The starting design is a 79-residue minibinder that lays its third and fourth helices against lipopolysaccharide heptosyltransferase I from Helicobacter.

Target sequence: MGGGGYKILINPFSNACQYTLSQKGWLKLIEQICQNSLFTPIVITYPKVYEKFIQDKAEYEGNTQALSRLVIIKNDEKILNLVALIEQMDCVISTSTGPIHIASNLRIPSIGLYPKFDMVRWGTYSKDYVFIPRPKVSLSPKQEQSIILSTLAKLSIKFRS

Starting binder sequence: MDPEVERQIEEFFPDEELRELMREVLRLLGEGPGAHSRLVASAQATMRHFAERLGDPEERRAIHREFLLYLLEIARSRN

Co-folded model of the target and the binder:
Amino acid sequence: MGGGGYKILINPFSNACQYTLSQKGWLKLIEQICQNSLFTPIVITYPKVYEKFIQDKAEYEGNTQALSRLVIIKNDEKILNLVALIEQMDCVISTSTGPIHIASNLRIPSIGLYPKFDMVRWGTYSKDYVFIPRPKVSLSPKQEQSIILSTLAKLSIKFRS
Amino acid sequence: MDPEVERQIEEFFPDEELRELMREVLRLLGEGPGAHSRLVASAQATMRHFAERLGDPEERRAIHREFLLYLLEIARSRN
Repeated sequence: MGGGGYKILINPFSNACQYTLSQKGWLKLIEQICQNSLFTPIVITYPKVYEKFIQDKAEYEGNTQALSRLVIIKNDEKILNLVALIEQMDCVISTSTGPIHIASNLRIPSIGLYPKFDMVRWGTYSKDYVFIPRPKVSLSPKQEQSIILSTLAKLSIKFRS
Repeated sequence: MDPEVERQIEEFFPDEELRELMREVLRLLGEGPGAHSRLVASAQATMRHFAERLGDPEERRAIHREFLLYLLEIARSRN
């Protein structure tokens, strides 16, 4: 298999999650993973989300050179294609949506960015979560930075062999 | 199999063929009842996620069956 480092799928897409990082928060997390050569960061898009994700990435004002290391896979919406792609990953970082549960069934390590309710109801094989607090309006920059740092710490622990 | 895991399988899976596929996946993995319960719940969540995109019940069942067969193949190849 080509490419160096551990393949880390980041799924920022969420139709049903109550609370998650802002799009800028997700791109900041991706940027931070891109800066670590131990990892190959991957986002799998599908037709409904592709154009918006590309636009959000283009508007992101962080380290765009680091973000060039992000691998973006354009997938169709066929279920077995997504399953096969996730099977190739070393870890999945996701909201509480289909991709993290696919990873759970495949026993691919995962880190769920979860509200408390989802930890109880939608647990995964890895049982590894970063808590998303309920915001009054939206998560503050400090809250998002804390979530990002916790996620990076968990990722580092999983892959320090 | 743990009685609570068996109850989840019977509750979450629509027919005996699908239930037996799930049971065989769990048997091959050799995990404890806690992990089994989470794997059953994740399989339900996965199937529900994909079923929301499919209106035809026969197509839904076919996709669920293909998914469970894929999990079984992976479990067999890694054991």

All the structures and outcomes described here are model predictions, and none has been measured.

Binder helix 3 runs along the target helix carrying Gly98, His101, Ile102 and Asn105, and reaches the loop from Trp122 to Lys127. Helix 4 covers the target's Ile79, Leu80, Val83 and Leu106. Salt bridges join the binder's Glu31, Arg53 and Arg78 to the target's Arg107, Glu77 and Glu87, respectively. Every edit is to the binder, and each mutant is compared with the working design, the best up to that point.

## Mutant 1: positions 38 and 63

The variant carrying p.Arg38Phe and p.Ile63Val loses a great deal of predicted affinity. Arg38, in helix 3, hydrogen-bonds to the backbone of target Thr124, while Ile63, in helix 4, rests against target Ile79. Phenylalanine cannot make that bond and valine has less reach, but the mutant has no reliable placement on the target, and either edit could be responsible.

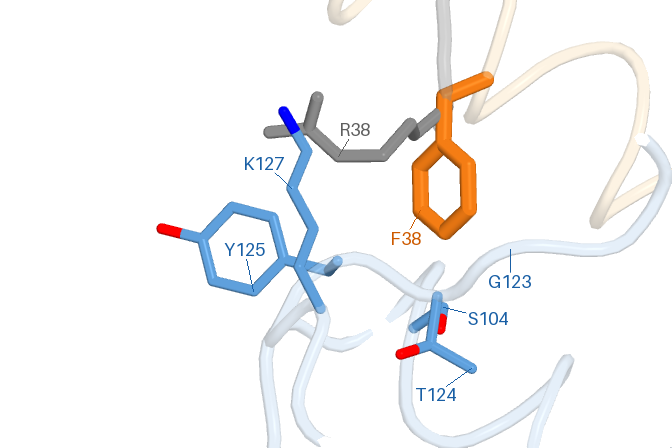
The p.Arg38Phe edit near target Thr124 and Lys127, with the old side chain in gray, the new one in orange and target residues in blue. Only one of the repeated predictions is pictured each time, with dashes for its possible hydrogen bonds; some don't hold up in repeat predictions, and the text doesn't count them.

## Mutant 2: position 74

Probably, p.Ile74Ala leaves the binder holding the target much more tightly. Ile74, in helix 4, presses against target Glu87, whereas alanine only grazes Glu87 and Leu106. I suspect that a bulky, branched hydrocarbon beside the carboxylate keeps the helix from settling comfortably. This mutant becomes the working design.

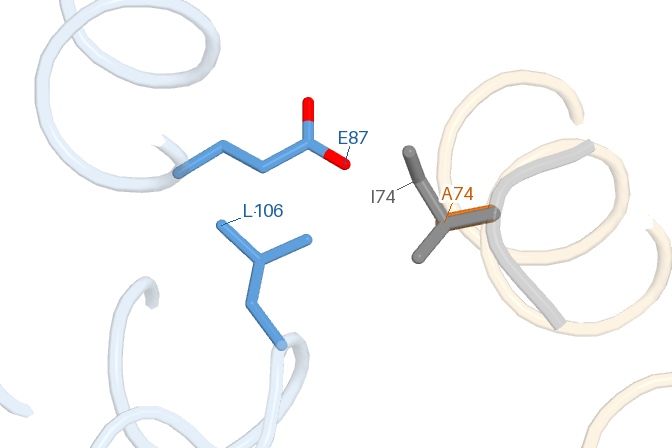
The p.Ile74Ala edit with target Glu87 and Leu106.

## Mutant 3: position 46

On the prediction, I'd call p.Thr46Asn a heavy loser for binding. In the working design, Thr46 sits midway along helix 3 against target Ile102; with asparagine, no convincing complex emerges. The edit trades a methyl-bearing side chain for a polar amide, likely a poor partner for isoleucine.

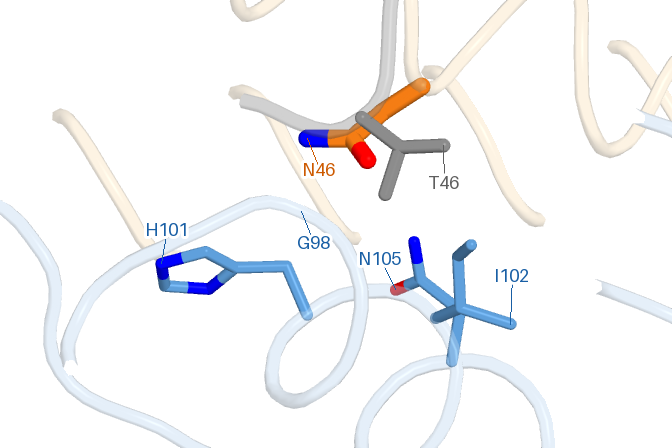
The p.Thr46Asn edit with target His101, Ile102 and Asn105.

## Mutant 4: position 43

The p.Ala43Leu variant loses predicted affinity. Both residues make a backbone hydrogen bond to target Asn105, and leucine also leans against it. Elsewhere, binder Thr46 picks up a hydrogen bond to Asn105 and Arg53 a salt bridge to target Glu77. These gains don't explain the decline, though leucine may crowd the polar asparagine.

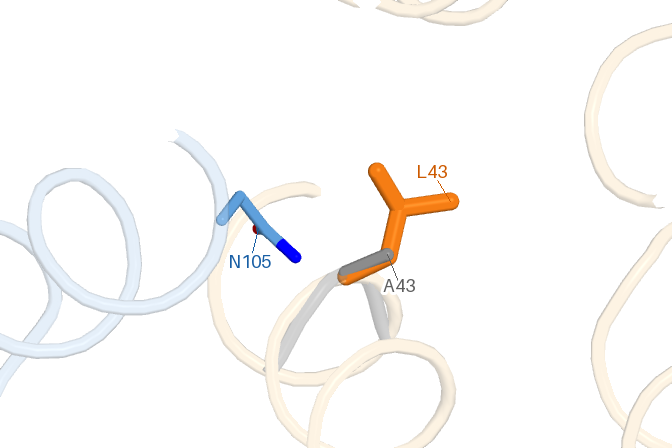
The p.Ala43Leu edit beside target Asn105.

## Mutant 5: position 70

In the model, p.Tyr70Thr leaves the binder holding the target far less tightly. Tyr70 extends from helix 4 across target Val83, Glu87 and Leu106, and hydrogen-bonds to Glu87. Threonine just brushes target Leu80 and Val83. It keeps a hydroxyl, but apparently lacks both the reach to use it and the ring to cover the hydrophobic surface.

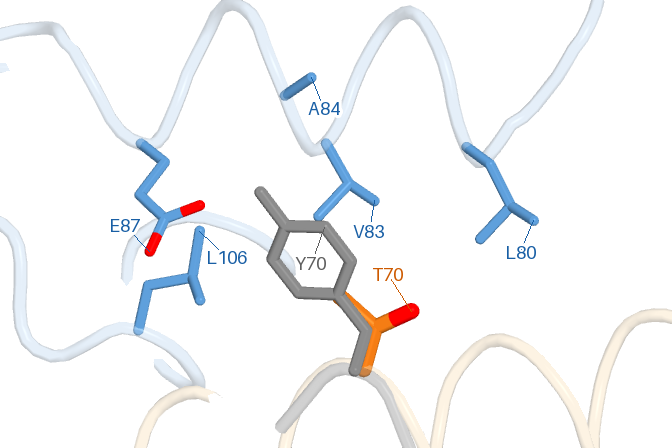
The p.Tyr70Thr edit with target Leu80, Val83, Glu87 and Leu106.

## Mutant 6: positions 35 and 74

I'd call p.Ala35Gly with p.Ala74Val a big loser for predicted binding. Ala35, early in helix 3, lies against target Tyr125; glycine makes no lasting contact and tends to loosen helices. Val74 makes firmer contact with target Leu106 than alanine does, but binder Tyr70 loses its own contact there. Either a frayed helix or renewed crowding could account for the result.

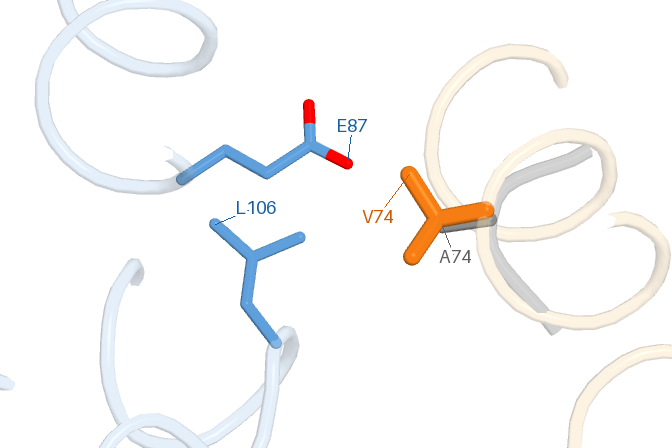
The p.Ala74Val edit with target Glu87 and Leu106.

## Mutant 7: positions 39 and 45

The variant with p.Leu39Ile and p.Ala45Asp drops sharply in predicted affinity. Leu39 nestles against target Asn105 and Tyr125. Isoleucine keeps Tyr125 and the backbone hydrogen bond to Asn105, but no longer fits against the latter. Asp45 retains alanine's contacts with target His101 and Trp122 and adds a hydrogen bond to His101, while binder Leu71 loses target Leu106. Partly burying a charge may be costly, but I can't separate the edits.

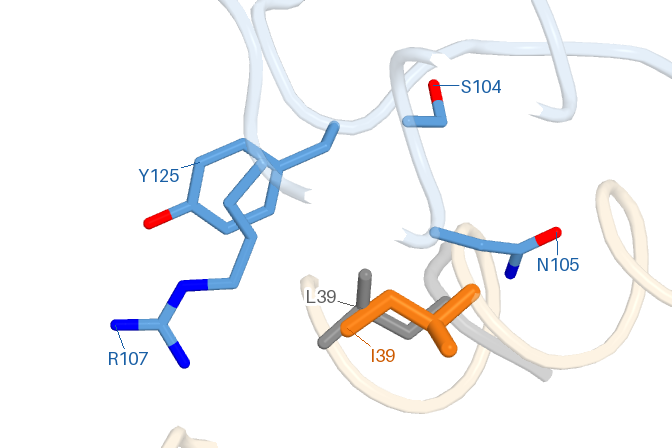
The p.Leu39Ile edit with target Asn105 and Tyr125.

## Mutant 8: position 38

Probably, p.Arg38His leaves the binder attached less tightly. Arginine lies along target Thr124 and Lys127, hydrogen-bonding to the Thr124 backbone at the price of putting like charges close together. Histidine only rests against Lys127. It seems to ease the repulsion without offering a hydrogen bond in place of the one lost.

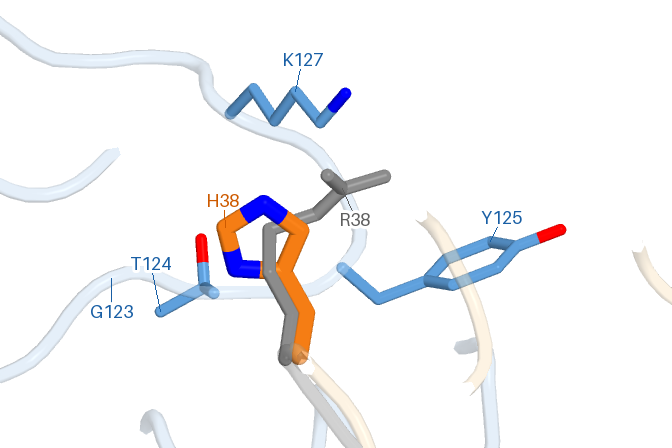
The p.Arg38His edit with target Thr124 and Lys127.

## Mutant 9: positions 38 and 46

I'd call p.Arg38Ser with p.Thr46Val a winner for predicted binding. Ser38 gives up target Thr124 but hydrogen-bonds to Lys127, which arginine's charge would repel. Valine, shaped like threonine but wholly nonpolar, keeps target Ile102 and adds His101. Binder His49 also gains a hydrogen bond to the backbone of target Gly98. Both edits make chemical sense, though neither can be credited alone, and both enter the working design.

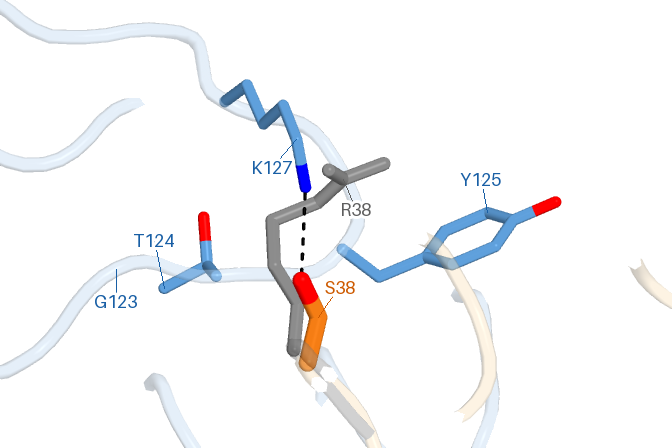
The p.Arg38Ser edit with target Thr124 and Lys127.

## Mutant 10: position 42

The p.Ser42Pro variant suffers a large loss of predicted affinity. Ser42 sits against target His101 and hydrogen-bonds to it and to Ser104. Proline has no hydroxyl and, lacking a backbone NH, is liable to kink helix 3. That may be why the model cannot dock this mutant with any certainty.

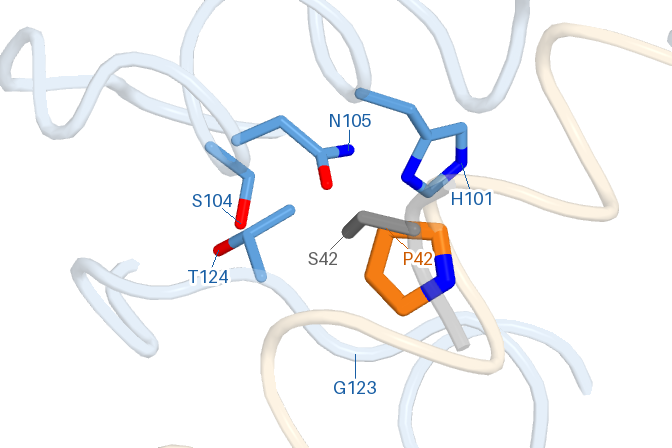
The p.Ser42Pro edit with target His101, Ser104 and Asn105.

## Mutant 11: positions 42 and 70

Together, p.Ser42Gly and p.Tyr70Phe probably leave the binder holding on far less tightly. Each removes a hydroxyl: Ser42's bonds to target His101 and Ser104, and Tyr70's to target Glu87. Phenylalanine could in principle still cover the patch around target Val83, yet no dependable pose appears. Either lost hydroxyl, or glycine's flexibility, might be the cause.

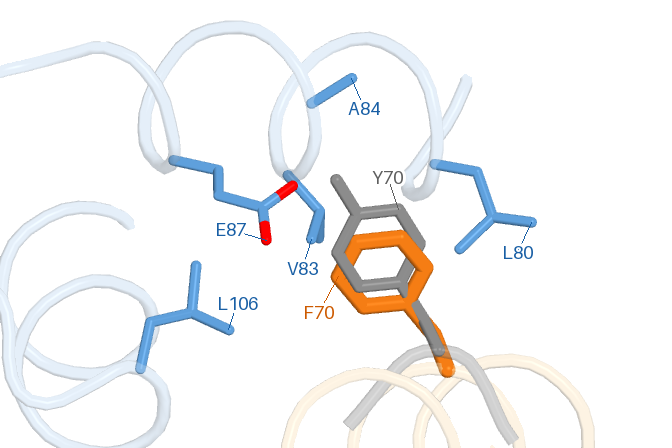
The p.Tyr70Phe edit with target Val83, Glu87 and Leu106.

## Mutant 12: positions 49 and 66

Going by the model, I'd call p.His49Gly with p.Glu66Phe a severe loser for binding. His49, in helix 3, touches target Thr97 and Gly98 and hydrogen-bonds to the Gly98 backbone. Glu66, in helix 4, lies against target Leu80. Glycine removes a whole side chain, and phenylalanine might either suit the leucine or crowd it. With the mutant's position unresolved, I can't apportion the loss.

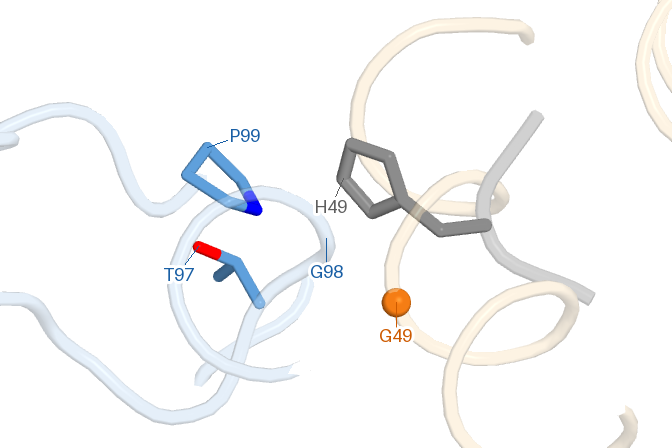
The p.His49Gly edit with target Thr97, Gly98 and Pro99.

## Mutant 13: position 42

The p.Ser42Asn variant gives up predicted affinity. Asparagine preserves serine's hydrogen bonds to target His101 and Ser104, presses closer to Ser104 and adds a bond to the backbone of target Gly123. Farther along, however, binder His49 loses its bond to target Gly98. The larger side chain may nudge the helix out of place, so that extra local bonding brings no net benefit.

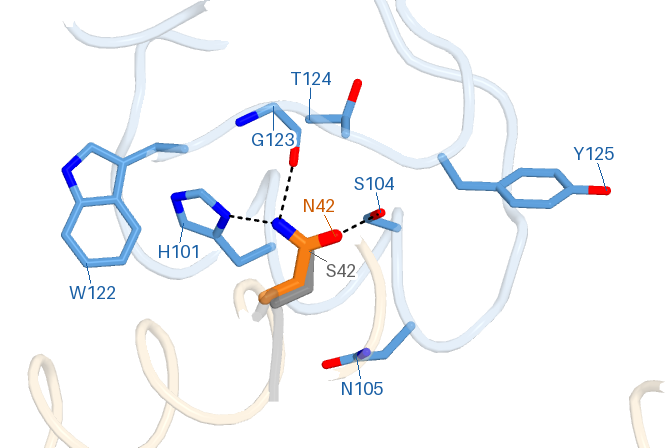
The p.Ser42Asn edit with target His101, Ser104 and Gly123.

## Mutant 14: position 46

Probably, p.Val46Asp leaves the binder gripping the target much less tightly. Valine is tucked against target His101 and Ile102, and the aspartate mutant finds no trustworthy binding arrangement. A carboxylate here would have to shed water beside a hydrocarbon, a plausible penalty that echoes the asparagine result.

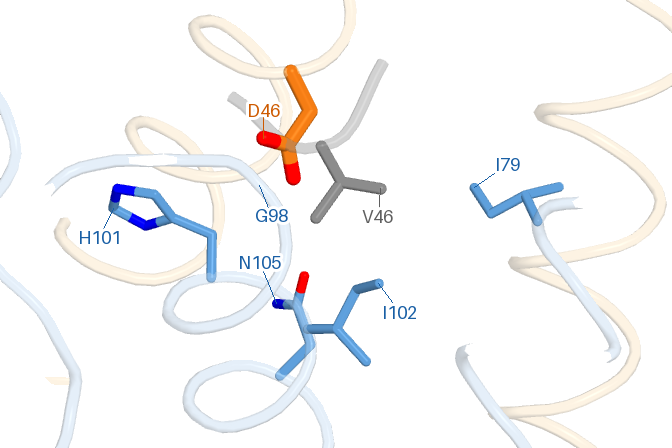
The p.Val46Asp edit, with the mutant laid onto the earlier design's pose, near target His101 and Ile102.

## Mutant 15: position 74

I'd call p.Ala74Ile a major loser for predicted binding. Like alanine, the restored isoleucine only skims target Glu87 and Leu106. The losses fall elsewhere: binder Glu31, Phe50 and Tyr70 no longer fit snugly against target Tyr125, Ile102 and Glu87, respectively. This reversal of mutant 2 supports the idea that bulk here unseats the wider interface.

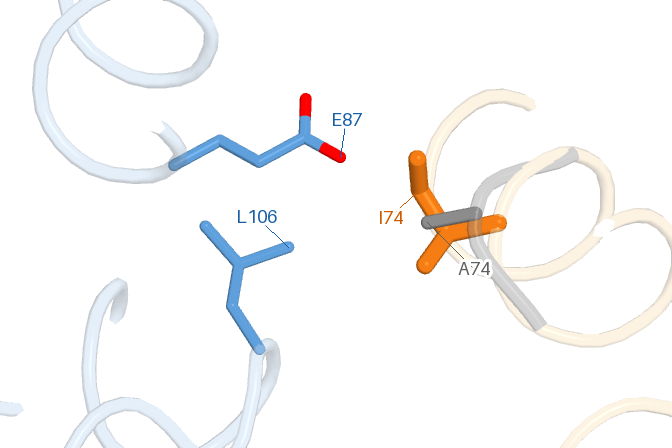
The p.Ala74Ile edit with target Glu87 and Leu106.

## Mutant 16: position 49

The p.His49Phe variant gains predicted affinity. Phenylalanine gives up histidine's contact with target Thr97 and its bond to the Gly98 backbone, settling against Leu82, Gly98 and Pro99. Binder Arg53 and Ile63 gain contacts with target Ile79 and Leu80, respectively. At the other end, binder Ala35 leaves target Tyr125, and Ser38 and Ser42 lose their bonds to target Lys127 and Ser104. Better hydrophobic burial seems to outweigh those losses, and Phe49 joins the working design.

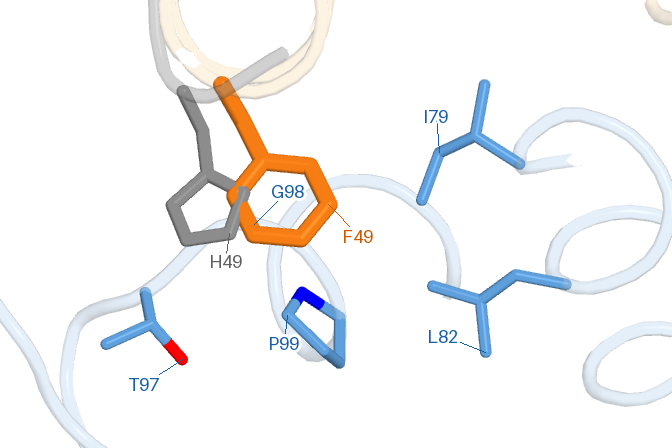
The p.His49Phe edit with target Leu82, Thr97, Gly98 and Pro99.

## Mutant 17: position 46

In the model, p.Val46Trp leaves the binder attached less tightly. Tryptophan keeps valine's partners, target His101 and Ile102, and extends to Ile79 and Gly98. Binder Ala35, Ser38 and Ser42 recover the interactions lost with Phe49, while Tyr70 slips off target Ala84. The contacts alone don't explain the outcome; perhaps the indole is too large to fit without strain.

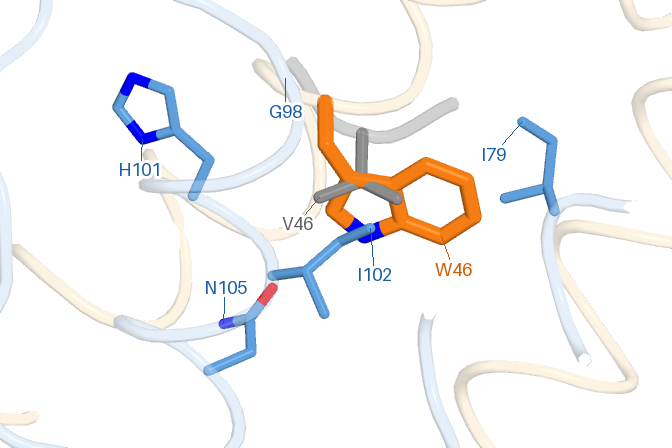
The p.Val46Trp edit with target Ile79, Gly98, His101 and Ile102.

## Mutant 18: position 46

I'd call p.Val46Glu a heavy loser for computed binding. Glutamate exchanges valine's contact with target His101 for Ile79 and keeps Ile102, placing an acidic side chain among hydrocarbons. Binder Phe49 shifts from target Leu82 and Pro99 to Trp122, and Arg53 loses target Ile79. As with aspartate, the charge appears unwelcome, and here it also seems to displace the neighboring ring.

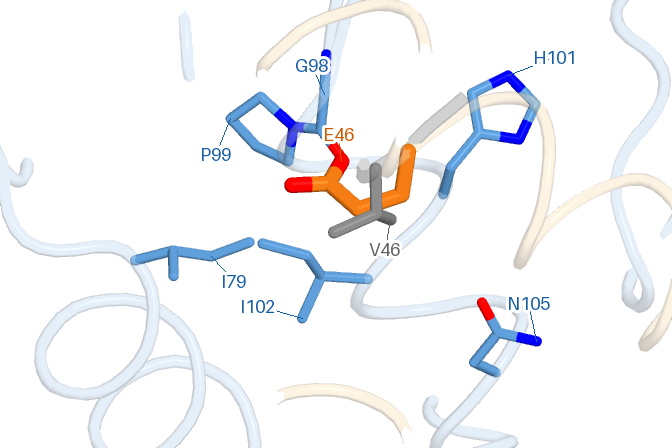
The p.Val46Glu edit with target Ile79, His101 and Ile102.

## Mutant 19: position 49

The p.Phe49Arg variant loses much of its predicted affinity. Arginine keeps target Gly98 but leaves Leu82 and Pro99 for Ala16, Thr97 and Trp122, hydrogen-bonding to both the backbone and side chain of Ser96. Binder Phe50 gains target Leu82 and Gly98, Tyr70 trades target Leu106 for Leu80, and Arg53 and Ile63 lose the contacts they gained with Phe49. The polar bonds apparently don't repay the loss of the buried ring.

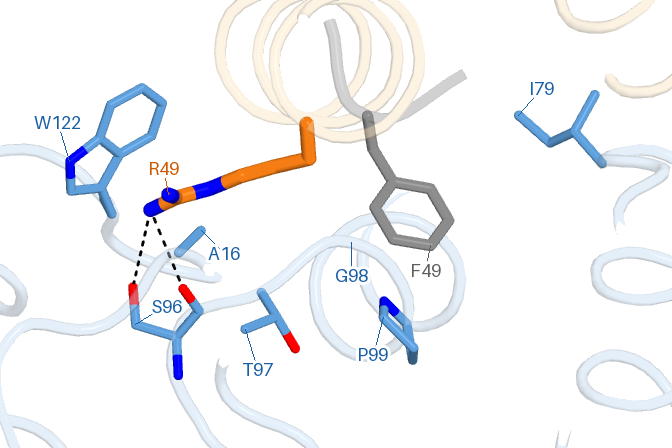
The p.Phe49Arg edit with target Ser96, Gly98, Pro99 and Trp122.

## What the target wants

The best design is mutant 16, carrying p.Arg38Ser, p.Thr46Val, p.His49Phe and p.Ile74Ala. It is predicted to bind far better than the start, with a confidently modelled interface.

Final binder sequence: MDPEVERQIEEFFPDEELRELMREVLRLLGEGPGAHSSLVASAQAVMRFFAERLGDPEERRAIHREFLLYLLEAARSRN

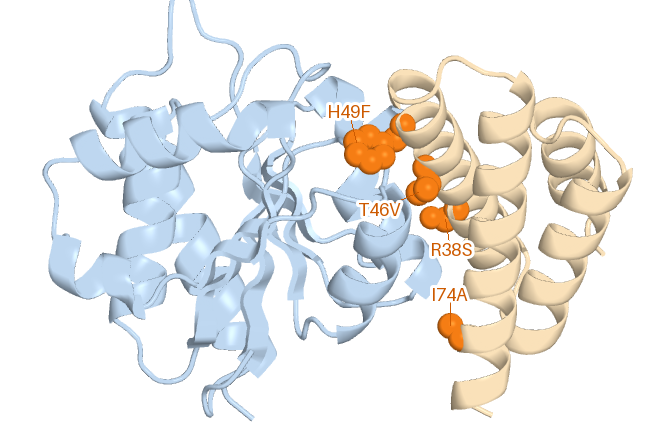
The final complex, with the target in pale blue, the binder in pale orange and side chains that differ from the start as orange spheres.

The predictions favor a hydrophobic center on binder helix 3: a compact nonpolar residue such as valine at 46, against target His101 and Ile102, and phenylalanine at 49, over target Leu82, Gly98 and Pro99. On helix 4 they favor tyrosine at 70, covering target Val83 and Leu106 while bonding to Glu87, with a small alanine at 74. Near target His101 and Asn105, they prefer serine at binder position 42 and alanine at 43.

Binder Leu29, Glu31, Leu39, Phe50, Ile63, Phe67 and Leu71 also support the modelled interface, though none is tested alone. Serine at 38 is compatible with it, but makes no steady contact in the final design.

The predictions argue against amides, acids or great bulk at binder position 46, arginine at 49, a short side chain at 70, proline at 42, and larger residues at 42, 43 or 74. Extra contacts and hydrogen bonds repeatedly fail to improve predicted binding, and this target seems to prefer side chains sized to let both helices sit closely against it.